How can a small protein cover exposed aromatic and aliphatic side chains while accommodating the charges beside them? That is the problem posed by this largely helical site on the N-terminal acetyltransferase NatA. The binder, a 64-residue minibinder, meets it with β-strands and loops.

Target sequence: MNIRNARPEDLMNMQHCNLLCLPENYQMKYYFYHGLSWPQLSYIAEDENGKIVGYVLAKMEEDPDDVPHGHITSLAVKRSHRRLGLAQKLMDQASRAMIENFNAKYVSLHVRKSPNIMLMEKMLMP

Starting binder sequence: EIEEERKKGVRILRMNFEVIIDGQLRPYLVIVYIYEGEPDPDNPDMAKTELLIFDENGRLIMQQ

Predicted starting complex, target first:
Amino acid sequence: MNIRNARPEDLMNMQHCNLLCLPENYQMKYYFYHGLSWPQLSYIAEDENGKIVGYVLAKMEEDPDDVPHGHITSLAVKRSHRRLGLAQKLMDQASRAMIENFNAKYVSLHVRKSPNIMLMEKMLMP
Amino acid sequence: EIEEERKKGVRILRMNFEVIIDGQLRPYLVIVYIYEGEPDPDNPDMAKTELLIFDENGRLIMQQ
């Protein structure tokens, strides 16, 4: 398993190879939006053959009344590769990039607490 | 390598990139329009966004 910074060509490869585990009509424009707006904050996980098996999309929030902080917009791991700690590794890499490139003090994300309940969580940065 | 311009509340992001398909390098042009002040109807955490991808012959191959 390898985790690396996502590039625009990675999404073209996913579309050609039909390997993405997410709702297909939802992610293309958001992937490029994040990847072109914050090129430092998106990451992919790939297997030993270079096939994409997971990704994270993150952004910096624009709130002048708060400290610098980021948001994990999307985090996904292919069903066949779940329970390997990849989601946590992707999140950690994006969070580290937010600290290093944008001086982030915390990261927010929405988490599912039950089938109908989503909550925003904040994670403080060291 | 990423080019940005802004006109009337619209951000325009442009990038040329290359993909290897069947051992051949294929160039593409990606353009993203971001409509600031207009939330995305499907994801209100984001601005409304339009994606265009052009192949090496200038043909539009993807639009969302």

All structures here, and all verdicts on binding, are computed rather than measured. Each variant is made from and compared with the working design, which is the starting sequence until a replacement is carried forward.

## Variant 1

Binder Leu13 lies against target Leu36 and Ser37. What does the shorter side chain of Leu13Val do?

Result: The variant ranks lower and has no reliably predicted pose. Valine may be too short to reach target Leu36.

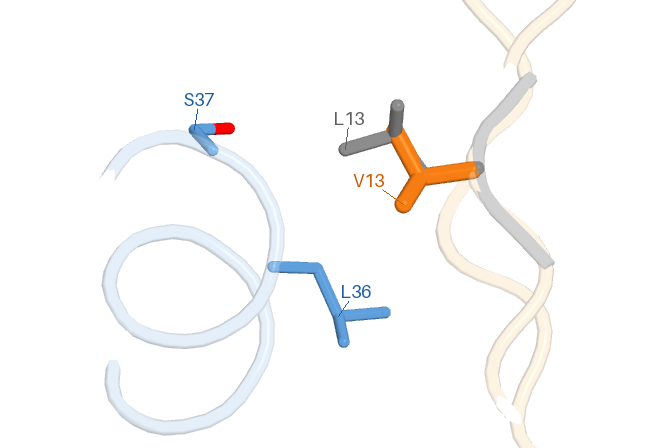
Leu13Val is laid onto the earlier pose, with the old side chain gray, the new one orange, and target Leu36 and Ser37 blue. Throughout, dashed lines are the polar contacts of just the one model drawn; a bond that most other predictions lack is treated as absent in the text.

## Variant 2

Binder Val30, on a strand, touches target Phe32, while binder Asn43, in a loop, touches target Tyr30. How does Val30Met/Asn43Asp fare?

Result: Predicted binding is weaker, and the pose is uncertain. Either the added bulk or the new charge could be responsible.

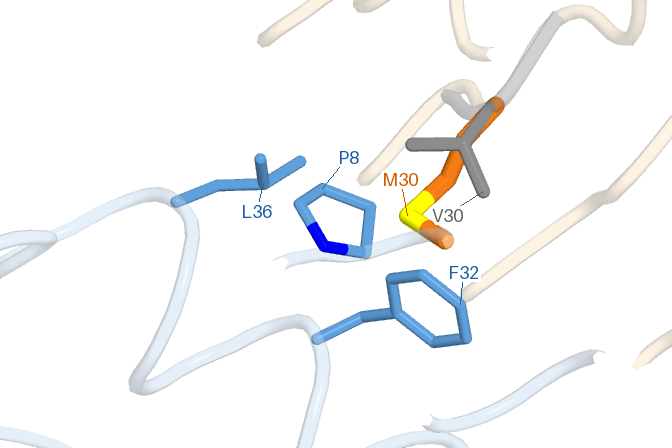
Val30Met is overlaid on the earlier pose near target Pro8, Phe32 and Leu36.

## Variant 3

Binder Gln64 contacts target Met28 and Lys29 and hydrogen-bonds to the Lys29 backbone. What follows from Gln64His?

Result: The variant underperforms in silico. Its contacts are unclear, but a rigid ring may not reproduce glutamine's hydrogen bond.

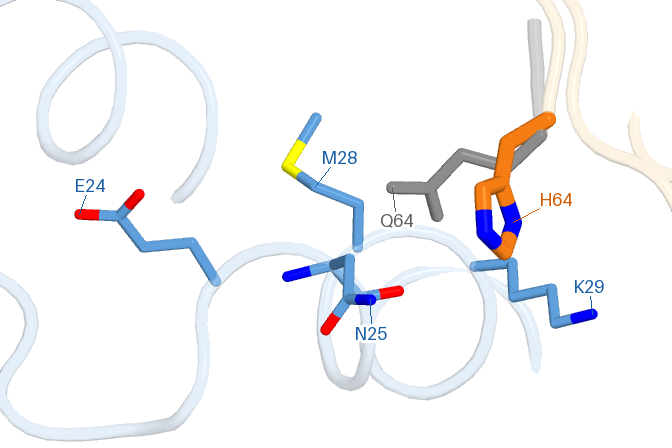
Gln64His appears on the earlier pose beside target Met28 and Lys29.

## Variant 4

Binder Leu51 reaches from a strand to target Met28, Lys29 and Phe32. What happens with the smaller Leu51Val?

Result: This is a poorer predicted binder, with no dependable placement. Valine plausibly leaves a gap among those residues.

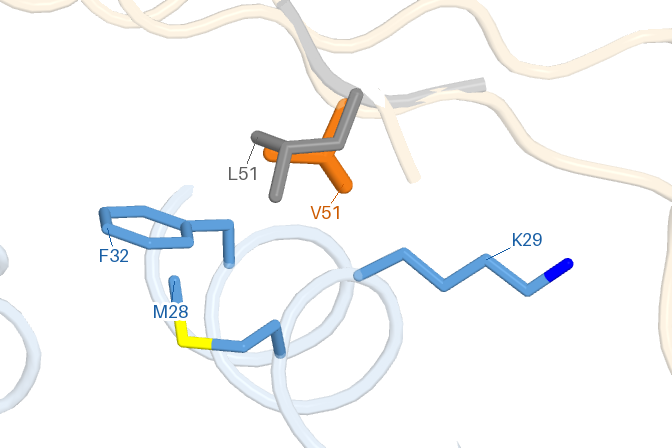
Leu51Val is set on the earlier pose with target Met28, Lys29 and Phe32.

## Variant 5

What if Leu51Phe offers an aromatic ring to the same target trio of Met28, Lys29 and Phe32?

Result: The variant ranks lower. Its geometry is unresolved, though losses with both smaller and larger residues suggest a space fitted to leucine.

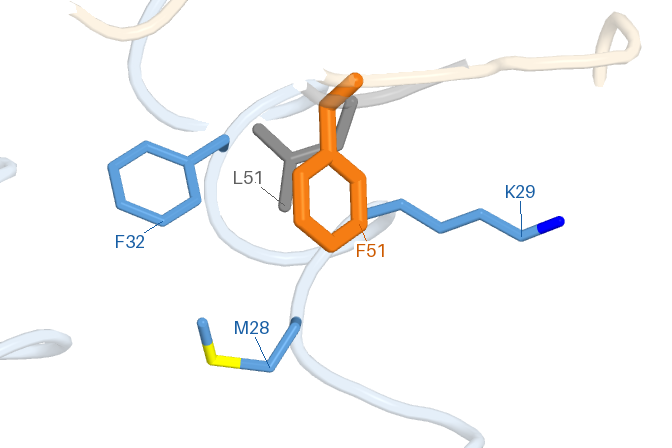
Target Met28, Lys29 and Phe32 are drawn with Leu51Phe on the earlier pose.

## Variant 6

Binder Met46 nestles against target Tyr30, Tyr33 and His34, and binder Gln64 bonds to the backbone of target Lys29. What is the effect of Met46Leu/Gln64Asn?

Result: The modelled interface deteriorates, leaving no trustworthy pose. Branched leucine may fit the rings less well, or the shorter amide may miss the backbone; this pair cannot separate the two.

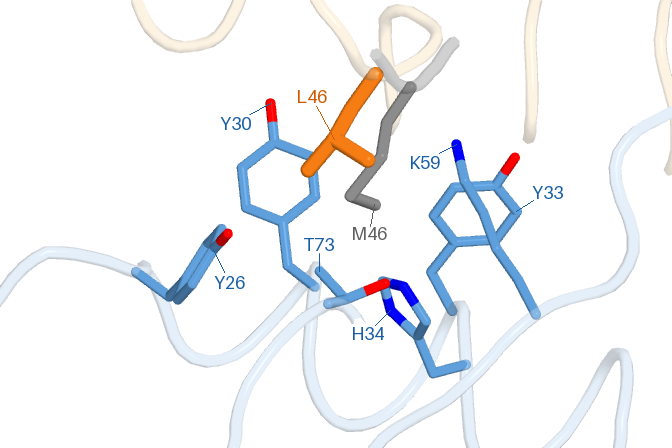
Met46Leu is shown with target Tyr30, Tyr33 and His34.

## Variant 7

Binder Asp40 hydrogen-bonds from a loop to target Tyr30, and binder Ile53 touches target Phe32. How does Asp40Met/Ile53Trp compare?

Result: It underperforms in silico and cannot be placed reliably. A lost hydrogen bond, crowding by tryptophan, or both may contribute.

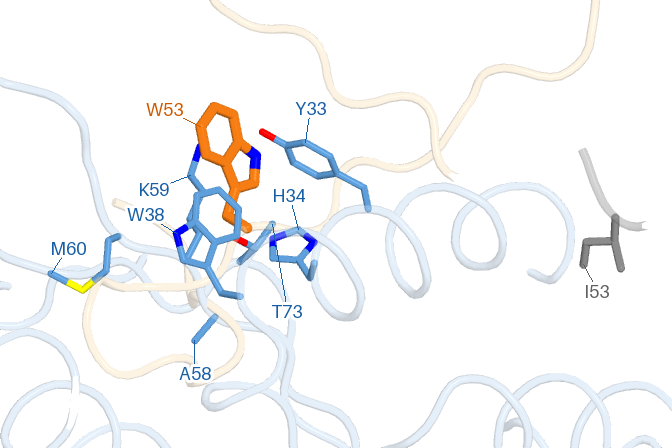
Ile53Trp is laid onto the earlier pose, with target Tyr33, His34 and Trp38 among the residues drawn.

## Variant 8

Binder Met62, on a strand, rests against target Met28. What does Met62Thr change?

Result: Predicted binding weakens. The arrangement is uncertain, but short, polar threonine probably covers the target methionine less well.

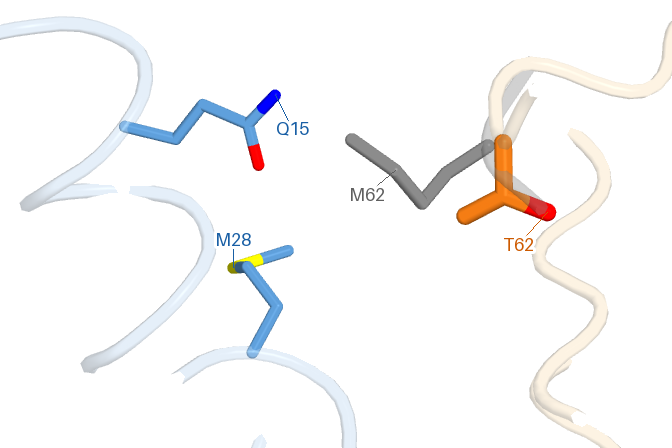
Met62Thr is overlaid on the earlier pose near target Gln15 and Met28.

## Variant 9

How does Met62His fare at the same contact with target Met28?

Result: It too is a poorer predicted binder, without a settled pose. Both replacements are more polar than methionine, suggesting a preference for nonpolar contact.

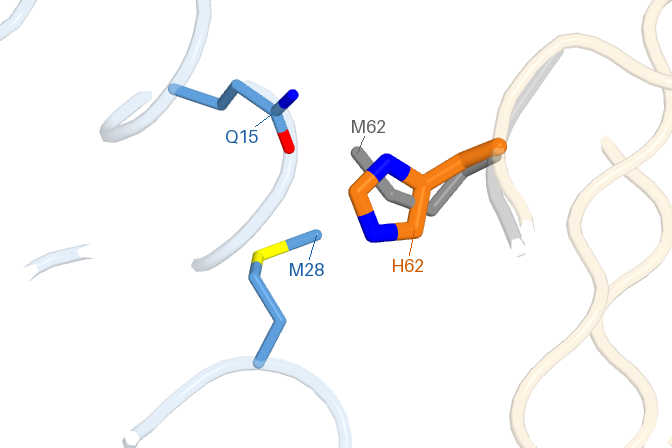
Met62His appears on the earlier pose with target Gln15 and Met28.

## Variant 10

Binder Ile53 leans on target Phe32. What happens when Ile53Arg puts a charge on this strand?

Result: The variant ranks far lower, and no credible pose emerges. Arginine may be costly to bury in a hydrophobic interface.

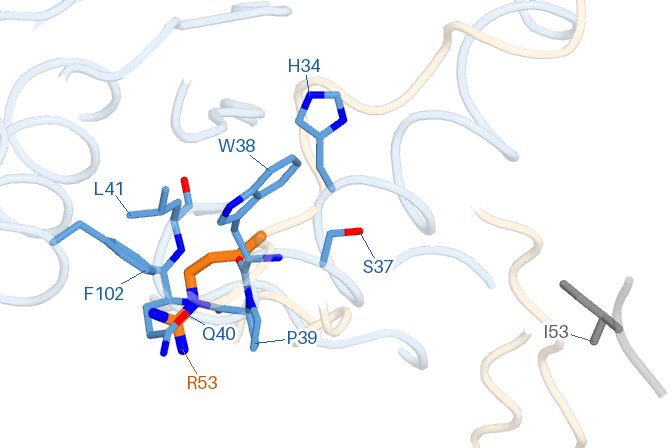
Ile53Arg is set on the earlier pose, in a view including target His34, Ser37 and Trp38.

## Variant 11

Binder Gln64 touches target Met28 and bonds to the backbone of target Lys29. What does Gln64Asn do alone?

Result: Predicted binding is weaker. The contacts cannot be assigned, but the amide is retained on a shorter arm, so reach probably matters.

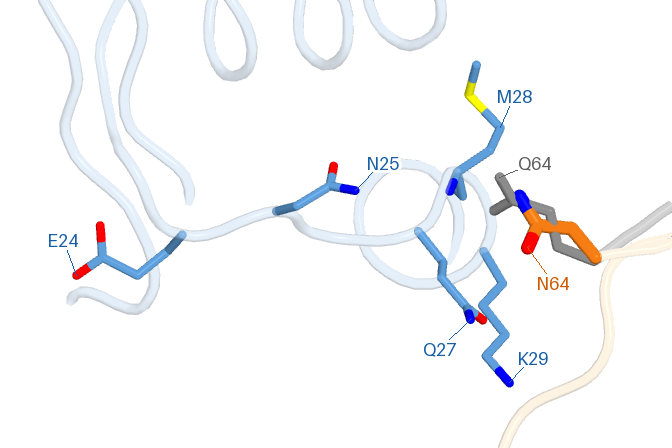
Gln64Asn is shown near target Gln27, Met28 and Lys29.

## Variant 12

Binder Asp40 both touches and hydrogen-bonds to target Tyr30. What comes of exchanging its carboxylate for a hydroxyl in Asp40Ser?

Result: The modelled interface deteriorates sharply, and the pose is in doubt. Serine can hydrogen-bond, so aspartate's charge or length is likely what is missed.

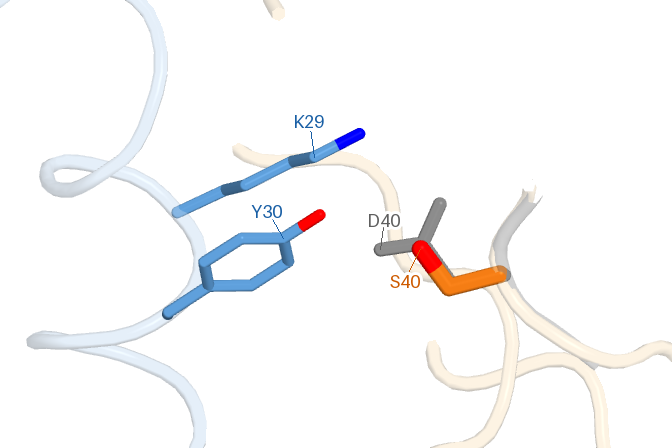
Asp40Ser is laid onto the earlier pose beside target Lys29 and Tyr30.

## Variant 13

Binder Ile2, in the N-terminal loop, contacts target Leu36 and Pro39. Does moving its branch with Ile2Leu matter?

Result: The variant ranks about the same and is not kept. Leucine still meets Leu36 but loses Pro39, a contact that seems dispensable.

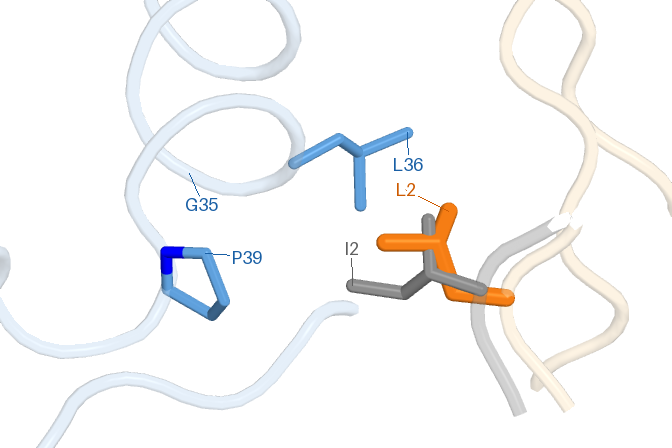
Ile2Leu is shown with target Gly35, Leu36 and Pro39.

## Variant 14

Binder Asp40 bonds to target Tyr30, and binder Leu51 meets target Met28, Lys29 and Phe32. How do the β-branched residues of Asp40Thr/Leu51Ile perform?

Result: The pair underperforms in silico, with no clear placement. The lost charge and the altered shape are both possible causes.

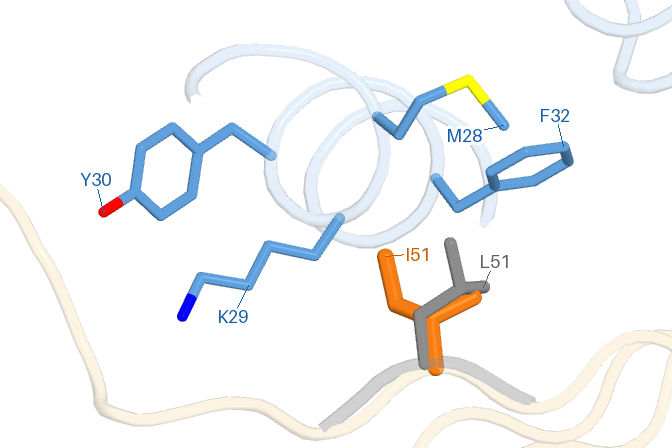
Leu51Ile appears on the earlier pose with target Met28, Lys29, Tyr30 and Phe32.

## Variant 15

Binder Leu13 lies against target Leu36 and Ser37. What does the larger side chain of Leu13Phe do?

Result: Predicted binding is far stronger, and the replacement is carried forward. Phe13 touches only Leu36. Elsewhere, binder Met15 gains target Phe32, binder Asp42 gains target Gln27, and binder Ile2 moves from target Leu36 and Pro39 to Pro8, while binder Val19 leaves target Glu9. Since valine ranks below leucine and phenylalanine above it, a broader hydrophobic surface probably seats the sheet better.

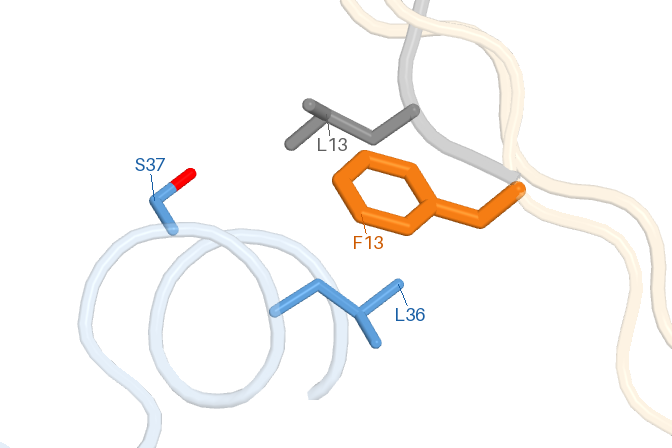
Leu13Phe is shown beside target Leu36 and Ser37.

## Variant 16

Binder Phe17, on the same strand, now contacts target Glu9 and Met12. What follows from Phe17Leu?

Result: The variant ranks higher and becomes the working design. Leu17 meets target Pro8, Glu9 and Phe32. Binder Val19 and Tyr28 take over target Met12, and Val19 regains Glu9, although binder Gln64 loses target Met28. The smaller side chain may let its neighbours settle closer.

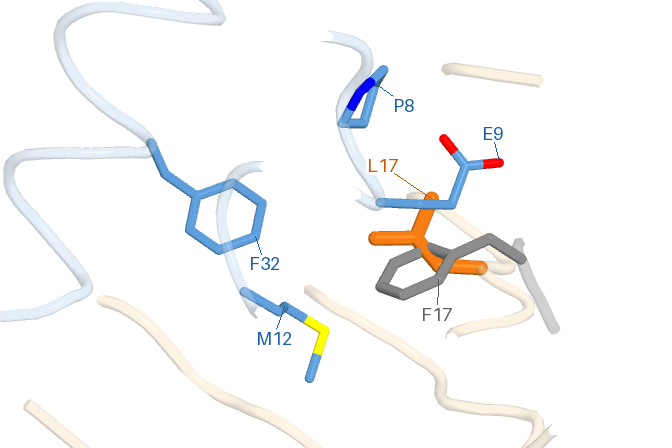
Phe17Leu is drawn with target Pro8, Glu9, Met12 and Phe32.

## Variant 17

Binder Asp40 now forms a salt bridge with target Lys29 as well as its hydrogen bond to target Tyr30. What is the effect of Asp40Gly?

Result: This is a far poorer predicted binder, lacking a reliable pose. Glycine can make neither side-chain interaction and may loosen the loop. Together with the serine variant, this points to a need for the carboxylate.

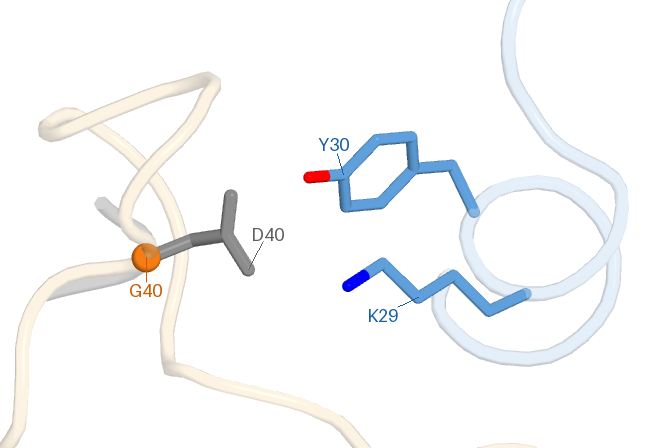
Asp40Gly is overlaid on the earlier pose near target Lys29 and Tyr30.

## Variant 18

Binder Ala47, in a loop, touches target Tyr33, while binder Thr49, on a strand, contacts target Lys29 and makes a backbone hydrogen bond with it. How does Ala47Pro/Thr49Ile fare?

Result: The modelled interface improves, and both replacements are kept. Pro47 stays on Tyr33, and Ile49 spans target Lys29, Tyr30 and Tyr33. Binder Gln64 regains target Met28, while binder Val19 loses target Met12 and binder Asp45 loses its backbone hydrogen bond with target Lys59. Proline may stiffen the loop and isoleucine may bury more aromatic surface, but neither is tested alone.

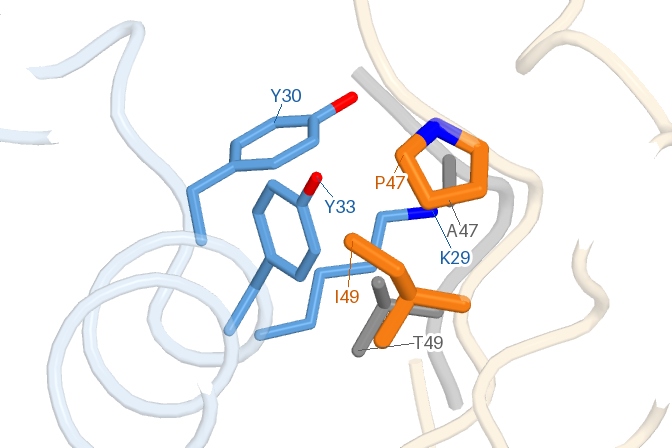
Ala47Pro/Thr49Ile is shown with target Lys29, Tyr30 and Tyr33.

## Variant 19

Binder Met62 still rests against target Met28. What does Met62Phe change?

Result: Predicted binding is essentially unchanged, so methionine stays. Phe62 keeps the Met28 contact, and binder Arg11 gains a hydrogen bond to target Ser37. Given the losses with threonine and histidine, a sizeable nonpolar side chain seems to matter more than its exact shape.

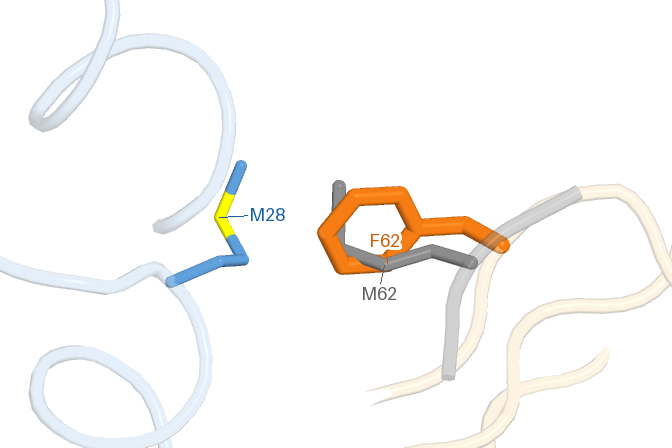
Met62Phe is drawn beside target Met28.

## What does this target want from a binder?

The best design is variant 18, which carries Leu13Phe/Phe17Leu/Ala47Pro/Thr49Ile and ranks far higher than the start, with a confidently predicted interface.

Final binder sequence: EIEEERKKGVRIFRMNLEVIIDGQLRPYLVIVYIYEGEPDPDNPDMPKIELLIFDENGRLIMQQ

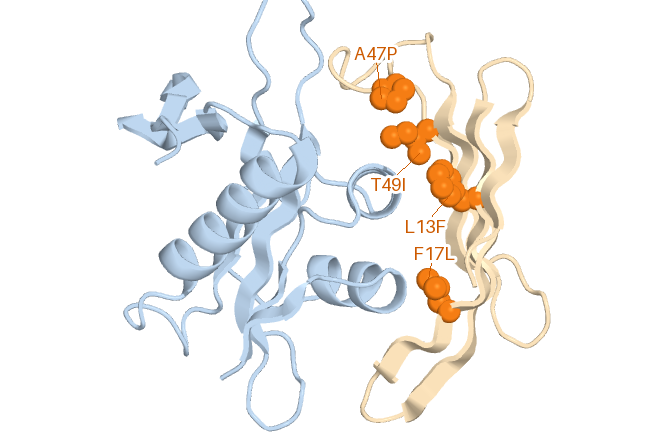
The final complex is shown with the target pale blue, the binder pale orange, and side chains that differ from the start as orange spheres.

The predictions favor a hydrophobic sheet face with each side chain sized to its place. Binder Met15, Leu17, Val30, Val32 and Leu51 gather around target Phe32, with leucine preferred over phenylalanine at both 17 and 51. Binder position 13 does best with phenylalanine against target Leu36, and position 62 accepts methionine or phenylalanine against target Met28. Binder Met46, Pro47 and Ile49 cover target Tyr33, the last two supported only as a pair.

The models also favor two polar anchors: binder Asp40, pairing with target Lys29 and Tyr30, and binder Gln64, reaching the backbone of target Met28 and Lys29. They argue most strongly against removing the binder's carboxylate at 40 or putting arginine in place of Ile53, which ends up against target Met12. They also disfavor valine at binder positions 13 and 51, polar residues at 62, and asparagine or histidine at 64.